User: The target is a bacterial fasciclin domain-containing protein.

Target sequence: MPAKIRRKKFRGRQSNERAAAVKAAGLVETLQGAGPFTVFAPTNEAFNLLPAGTVDDLVKPGNQATLTAILTYHVVPGRLDSKELEKRARKNGGKAELTTVQGAKLWVMKDDAGNWWVTDGKGGTAKITIANVHQKNGVIHVIDHVLMPAP

Starting nanobody, numbered sequentially: QVQLVESGGGLVQPGGSLRLSCAASGFFDRIGYMAWFRQAPGKEREGVSWLRLDEGRTTYVDSVKDRFTISRHNANNTVYLQMNMLKPEDTAIYYCAALSTVRRGDGFVLRFYWGQGTQVTVSS

Here is the predicted structure of the unmutated complex.
Amino acid sequence: MPAKIRRKKFRGRQSNERAAAVKAAGLVETLQGAGPFTVFAPTNEAFNLLPAGTVDDLVKPGNQATLTAILTYHVVPGRLDSKELEKRARKNGGKAELTTVQGAKLWVMKDDAGNWWVTDGKGGTAKITIANVHQKNGVIHVIDHVLMPAP
Amino acid sequence: QVQLVESGGGLVQPGGSLRLSCAASGFFDRIGYMAWFRQAPGKEREGVSWLRLDEGRTTYVDSVKDRFTISRHNANNTVYLQMNMLKPEDTAIYYCAALSTVRRGDGFVLRFYWGQGTQVTVSS
């Protein structure tokens, strides 16, 4: 079942959490059946950081395969909570190297302050802002930027 | 509603070859990729090869590059994985997958369709 992240504080924060839950729910719903999977789920604000018109272009019918590539780049086989990510990072010089369902790699590391970061194939980074959202079929980590595979 | 059926698995000696087939039936709404995944005992399921349906581009993980070839038959929605120079570490259950994005309301849902898997065992 998709996670619906709600907090009883301010209307603006509930709107952002609802939008993030909708995006996460969409990715989690597609993972029903085979699993476990780990999803790095961008917030609504993360999508707003893309250049103007990018999302509108991606949702056009001719861009189905490109949109699928970007979305599947956010999905990694296995239940990789922060403990498992830390274990893999320790075995690989401080960076967990993950192969996504799309086929390209992501790199995940914890900094000295204890924050988790994901590096994509274009050299972009995203901070994990909410970690370890457990689901029946996997784990969701909420991130603050959209991840992009290398061309 | 979408069904994927793998075949062609079996026991083979190191250095041998196998050809896996994935027959697809039912409605494929906007399939973007067909792919092969595998799961070895005690390991996570991992992607092996991908075929991007709109342009025919193929992608492989490094461990199978130049040994495996993904292809499709244009007439009957069948995807193949030709596996050459097989090694014991290729032993796994191989799964066919169809990957698509479907519009749901004002967002998108990523859908995975999986076959039941076919066993490949590479052993002397």
């Amino acid at each position: 079942m998709p996670a619906k992240i709600r907090r009883k504080k301010f209307r603006g924060r509930q709107s952002n959490e609802r939008a993030a839950a909708v995006k996460a729910a969409g990715l989690v719903e597609t993972l029903q059946g085979a699993g476990p999977f780990t999803v790095f789920a961008p917030t609504n604000e993360a999508f707003n950081l893309l250049p103007a018109g990018t999302v509108d272009d991606l949702v056009k019918p001719g861009n189905q395969a490109t949109l699928t590539a970007i979305l599947t780049y956010h999905v990694v086989p296995g239940r990789l909570d922060s403990k498992e990510l830390e274990k893999r990072a320790r075995k690989n010089g401080g960076k967990a190297e993950l192969t996504t369902v799309q086929g390209a790699k992501l790199w995940v590391m914890k900094d000295d302050a204890g924050n988790w970061w994901v590096t994509d194939g274009k050299g972009g980074t995203a901070k994990i802002t909410i970690a370890n959202v457990h689901q029946k079929n996997g784990v969701i980590h909420v991130i603050d930027h959209v991840l992009m595979p290398a061309p | 509603q979408v069904q994927l059926v793998e075949s062609g698995g079996g026991l083979v000696q190191p250095g041998g070859s196998l050809r896996l087939s994935c027959a697809a039936s039912g409605f494929f709404d906007r399939i973007g990729y067909m792919a092969w995944f595998r799961q070895a005992p005690g390991k996570e399921r991992e992607g092996v090869s991908w075929l991007r349906l709109d342009e025919g581009r193929t992608t492989y993980v490094d461990s199978v590059k130049d040994r495996f070839t993904i292809s499709r038959h244009n007439a009957n929605n069948t995807v193949y994985l030709q596996m050459n120079m097989l090694k014991p570490e290729d032993t796994a259950i191989y799964y066919c997958a169809a990957l698509s994005t479907v519009r749901r309301g004002d967002g998108f849902v990523l859908r995975f369709y999986w076959g039941q898997g076919t066993q490949v065992t590479v052993s002397s």

All structures and effects here are computed, not measured by experiment.

The first mutant has Y to M at position 33 and S to L at 100. Y33 rests on target A69, and S100 grazes Q64 and T68. Is it a weaker binder?

Model: Stronger, in fact, by prediction, so it becomes the running best. M33 keeps A69 and adds target Q102, while L100 only brushes T68. Flexible methionine may fit better, though either mutation could be responsible.

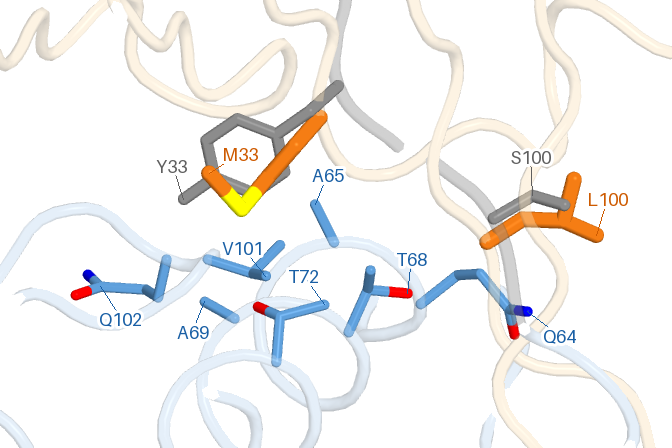
Y to M at 33 and S to L at 100 near target T68, A69 and Q102, with old side chains gray, new ones orange and target residues blue. Throughout, dashed lines are the polar contacts of just the one model drawn; some don't hold up in repeat predictions, and the text doesn't count them.

User: Assess whether G to D at 32 with R to Y at 104 damages binding. G32 skims target A65 and T68; R104 forms a salt bridge with E29.

Model: It doesn't; predicted binding improves, and both carry forward. The pose shifts, D32 meets target T68, and binder E44 pairs with target R79. These gains may offset the salt bridge lost with Y104.

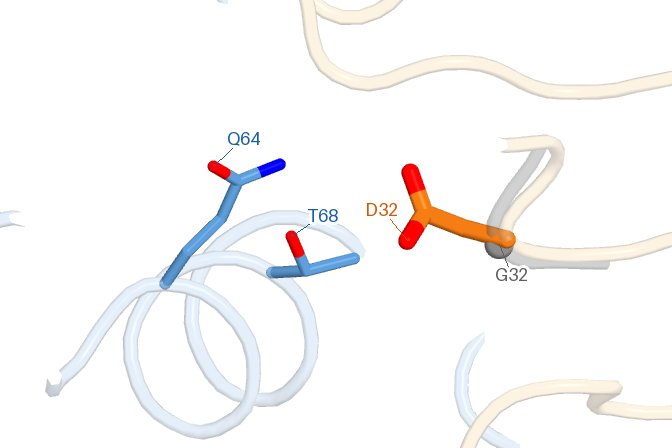
G to D at 32 near target Q64 and T68, with the old binder laid onto the new pose.

User: Would T to V at 59 with L to M at 110 loosen its grip? T59 touches target T99; L110 lies against L71 and T72.

Model: Yes, the modelled grip loosens. In a shifted pose, V59 meets target G103, and M110 trades T72 for T30. Leucine's branched shape may suit that spot better.

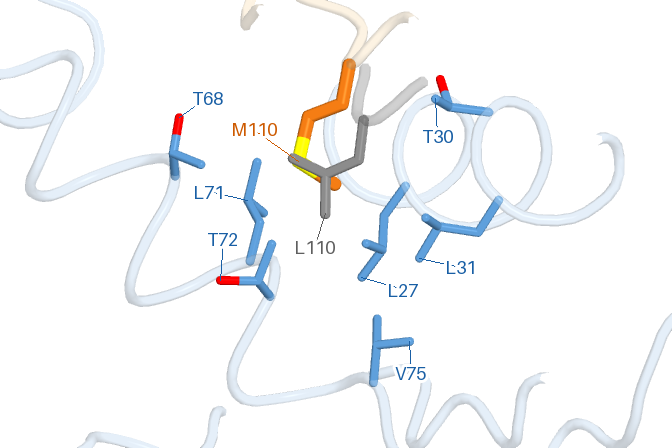
L to M at 110 near target T30, L71 and T72.

User: Is R to F at 57 with Y to G at 104 harmful or helpful? R57 contacts target G103; Y104 grazes K4.

Model: Harmful, the predictions say. Neither new residue holds a steady contact. Glycine might make CDR3, the third binding loop, too flexible.

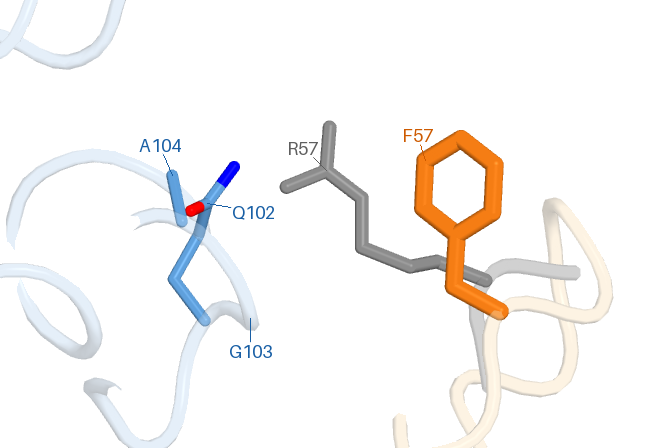
R to F at 57 near target Q102 and G103.

User: Do D to S at 106 and L to N at 110 weaken the binder? D106 brushes target R7; L110 sits on L71 and T72.

Model: Yes, it is predicted to be far weaker, with no reliable placement on the target. Polar asparagine probably suits leucine's greasy site poorly.

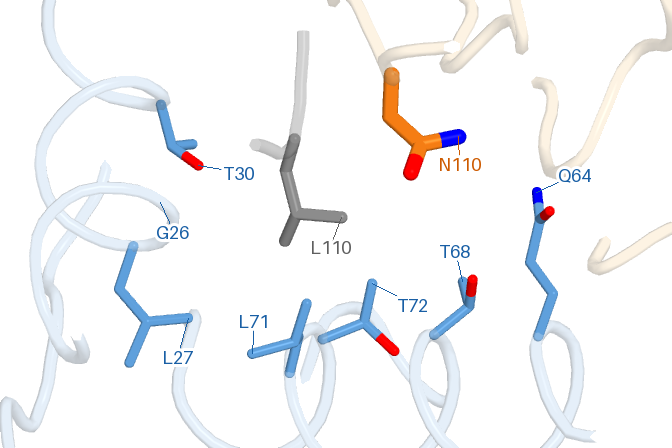
L to N at 110 near target L71 and T72, laid onto the earlier design's pose.

User: Assess R to D at 30 with R to E at 52. R30 skims target Q64 and A65; R52 touches Q102.

Model: Predicted binding suffers badly, and the binder's position becomes uncertain. Reversing two charges may be responsible, but those modest contacts don't explain it.

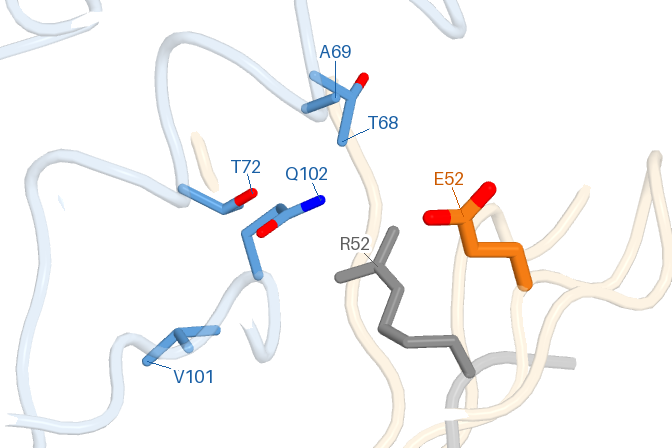
R to E at 52 near target Q102.

User: Would L to I at 99 with L to G at 110 cost it grip? L99 grazes target T72 and V101; L110 contacts L71 and T72.

Model: Yes, the computed grip loosens greatly, leaving no dependable pose. Glycine removes the side chain at 110, probably leaving a hydrophobic gap.

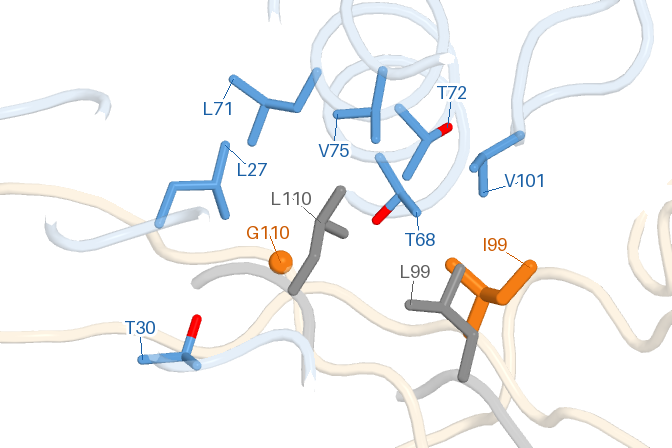
L to G at 110 and L to I at 99 near target L71, T72 and V101.

User: Is D to E at 106 with L to E at 110 harmful or helpful? The old residues lie by target R7 and on L71 and T72, respectively.

Model: Very harmful by prediction, with no trustworthy complex. Burying a charge beside target L71 would likely be costly.

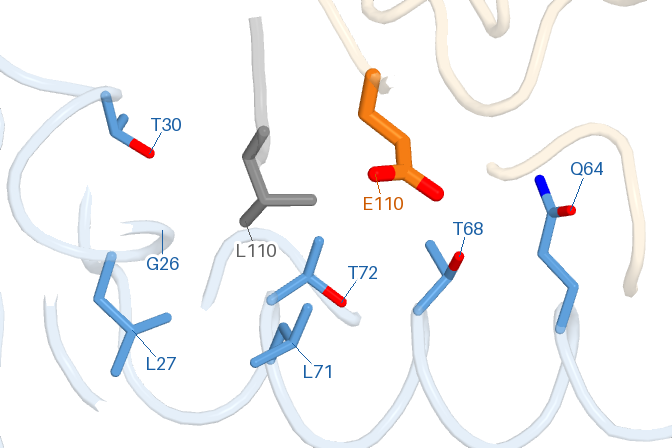
L to E at 110 near target L71 and T72, laid onto the earlier design's pose.

User: Is it weaker with D to E at 106 and L to F at 110, replacing those same contacts?

Model: Yes, far weaker in the model, again without a settled pose. Phenylalanine is hydrophobic, so shape may matter too, although E106 could share the blame.

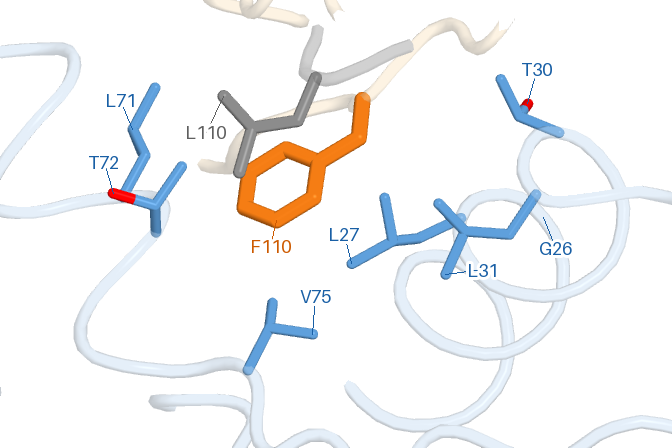
L to F at 110 near target L27, L71 and T72.

User: Assess whether R to N at 52 with R to G at 57 damages binding. The arginines touch target Q102 and G103, respectively.

Model: It doesn't; predicted binding is about the same, and the running best stays. Both contacts fade, while binder T59 takes over G103. Neither arginine seems essential here.

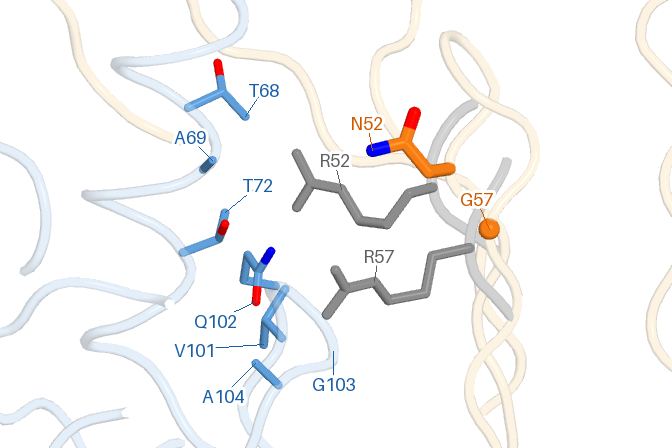
R to N at 52 and R to G at 57 near target Q102 and G103.

User: Would R to S at 57 with L to F at 99 loosen its grip? R57 touches target G103; L99 just reaches T72 and V101.

Model: No, the predicted grip tightens, making this the running best. S57 has no steady contact, but F99 presses against T72 and V101, plausibly filling space leucine left. The pose shifts, and binder D32 gains a hydrogen bond to target Q64.

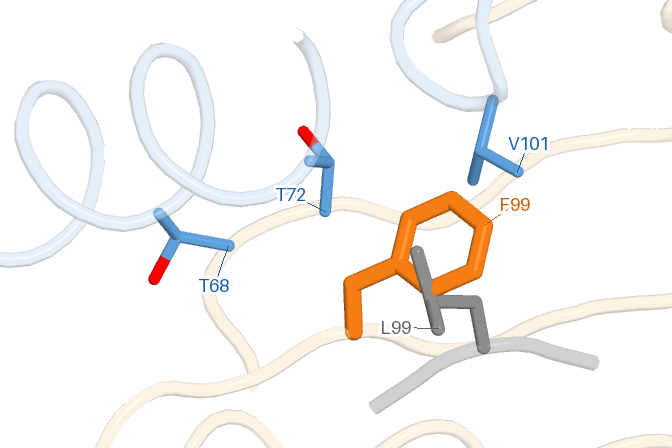
L to F at 99 near target T72 and V101.

User: Is F to V at 99 with F to Y at 112 harmful or helpful? Both phenylalanines contact target T72 and V101, and F112 also meets L31 and V75.

Model: Severely harmful, as computed, with no reliable pose. Valine may underfill its site, while tyrosine brings a hydroxyl into largely nonpolar surroundings.

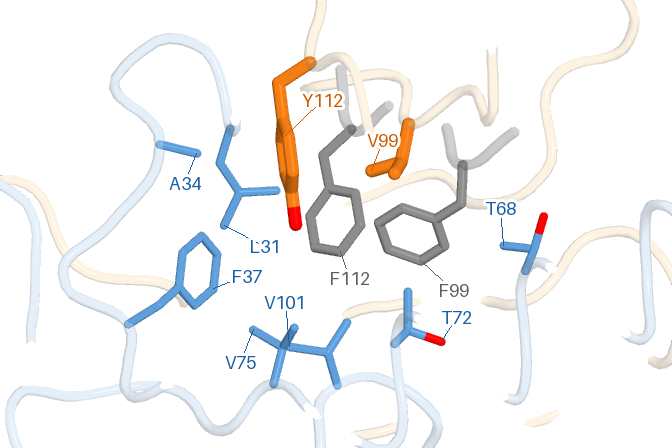
F to Y at 112 and F to V at 99 near target L31, T72, V75 and V101.

User: Does D to M at 32 with F to Y at 112 weaken it? D32 hydrogen-bonds to target Q64 and T68; F112 occupies that nonpolar patch.

Model: Yes, it is predicted to be much weaker, and its placement is unclear. Methionine cannot replace aspartate's hydrogen bonds, and tyrosine is again suspect.

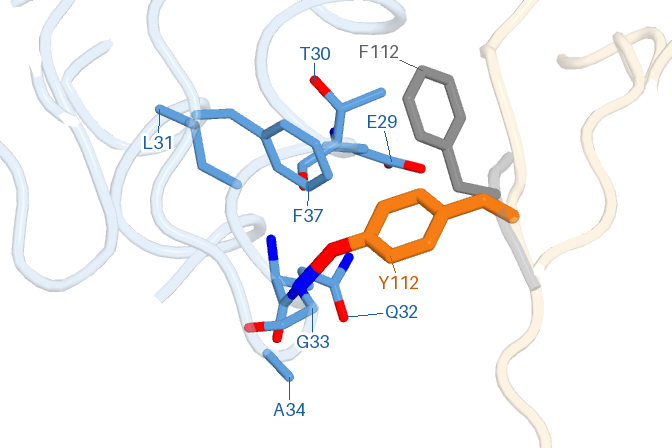
F to Y at 112 near target T30, L31 and F37.

User: Assess R to F at 30 with R to H at 52. R30 brushes target Q64; R52 now contacts A65 and hydrogen-bonds to T66.

Model: Modelled binding suffers greatly. F30 rests on Q64, but H52 loses steady contact. Binder D32 and D54 lose target A65, and binder T101 loses its backbone bond to T68, suggesting a wider disturbance along this helix.

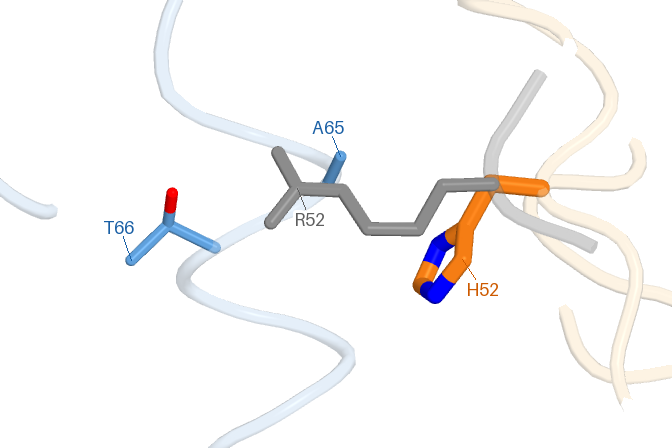
R to H at 52 near target A65 and T66.

User: Would R to S at 52, G to T at 107, L to V at 110 and F to W at 112 cost it grip? R52 holds target A65 and T66, and G107 nothing steadily. L110 touches L27, L71 and T72; F112 touches L31, T72, V75 and V101.

Model: Yes, the expected grip is far looser, with no convincing pose. Valine may be too short and tryptophan too bulky, but four mutations obscure the cause.

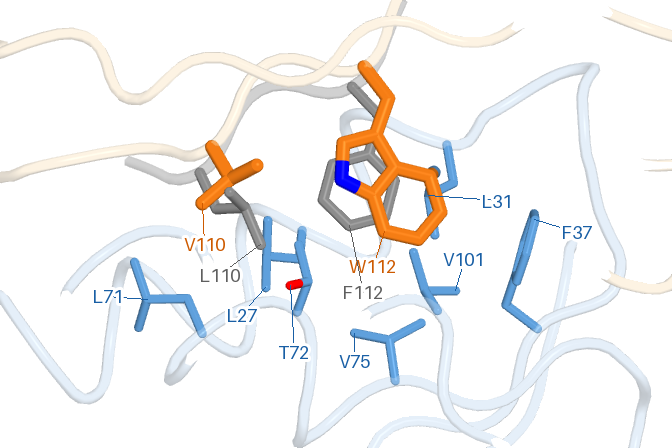
F to W at 112 and L to V at 110 near target L31, L71, T72 and V75.

User: Is R to K at 52 with D to E at 54 harmful or helpful? Both old residues touch target A65, and R52 also bonds to T66.

Model: Harmful, by prediction. Both lose steady contact, although binder R111 gains a salt bridge with target E29. Keeping the charges apparently isn't enough.

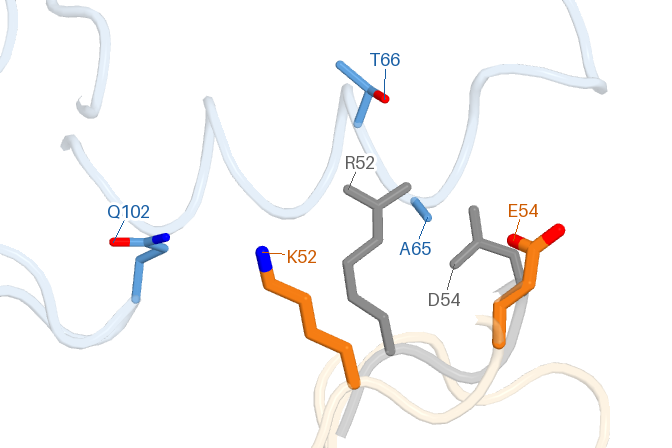
R to K at 52 and D to E at 54 near target A65 and T66.

User: Is it weaker with M to F at 33, R to N at 52, Y to R at 104 and F to I at 112? M33 touches target A69, R52 holds A65 and T66, Y104 has no steady partner, and F112 covers L31, T72, V75 and V101.

Model: Stronger, the predictions say, and all four are kept. F33 spans target A65, T68 and A69, N52 merely brushes A65, and R104 restores the E29 salt bridge. I112 touches T30 and pairs backbone to backbone with E29 and L31. Isoleucine's preference for strands may help, though no mutation is isolated.

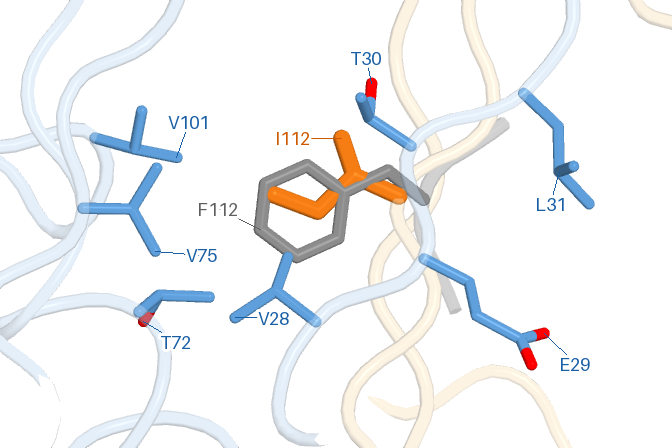
F to I at 112 near target E29, T30 and L31.

User: Which design is best overall, and what does this target want?

Model: This last mutant, predicted to bind far better than the start, with a confidently modelled interface: QVQLVESGGGLVQPGGSLRLSCAASGFFDRIDFMAWFRQAPGKEREGVSWLNLDEGSTTYVDSVKDRFTISRHNANNTVYLQMNMLKPEDTAIYYCAAFLTVRRGDGFVLRIYWGQGTQVTVSS

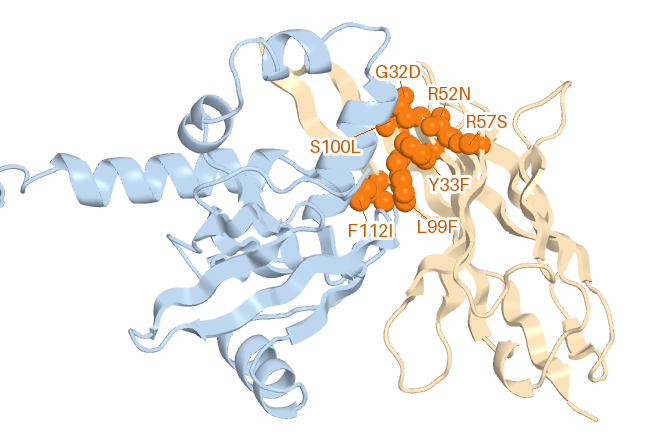
The final complex, with the target pale blue, the binder pale orange and side chains that differ from the start as orange spheres.

The predictions favor a CDR3 that pairs its backbone with target L27, E29 and L31 through binder L110 and I112. They favor hydrophobic binder side chains nearby: L110 on target L71 and T72, F99 on T72 and V101, F108 on V59 and L67, and F33 on A65, T68 and A69. Polar anchors complete the interface, with binder D32 bonding to target Q64 and T68, T101 to T68, and W50 to V101's backbone, while R104 and R111 pair with E29.

The binder's arginines at 52 and 57 appear dispensable, though not every substitute fares well. The predictions discourage replacing L110 or R30, shrinking F99, and placing tyrosine or tryptophan at 112, with the caution that each was tried only alongside other mutations.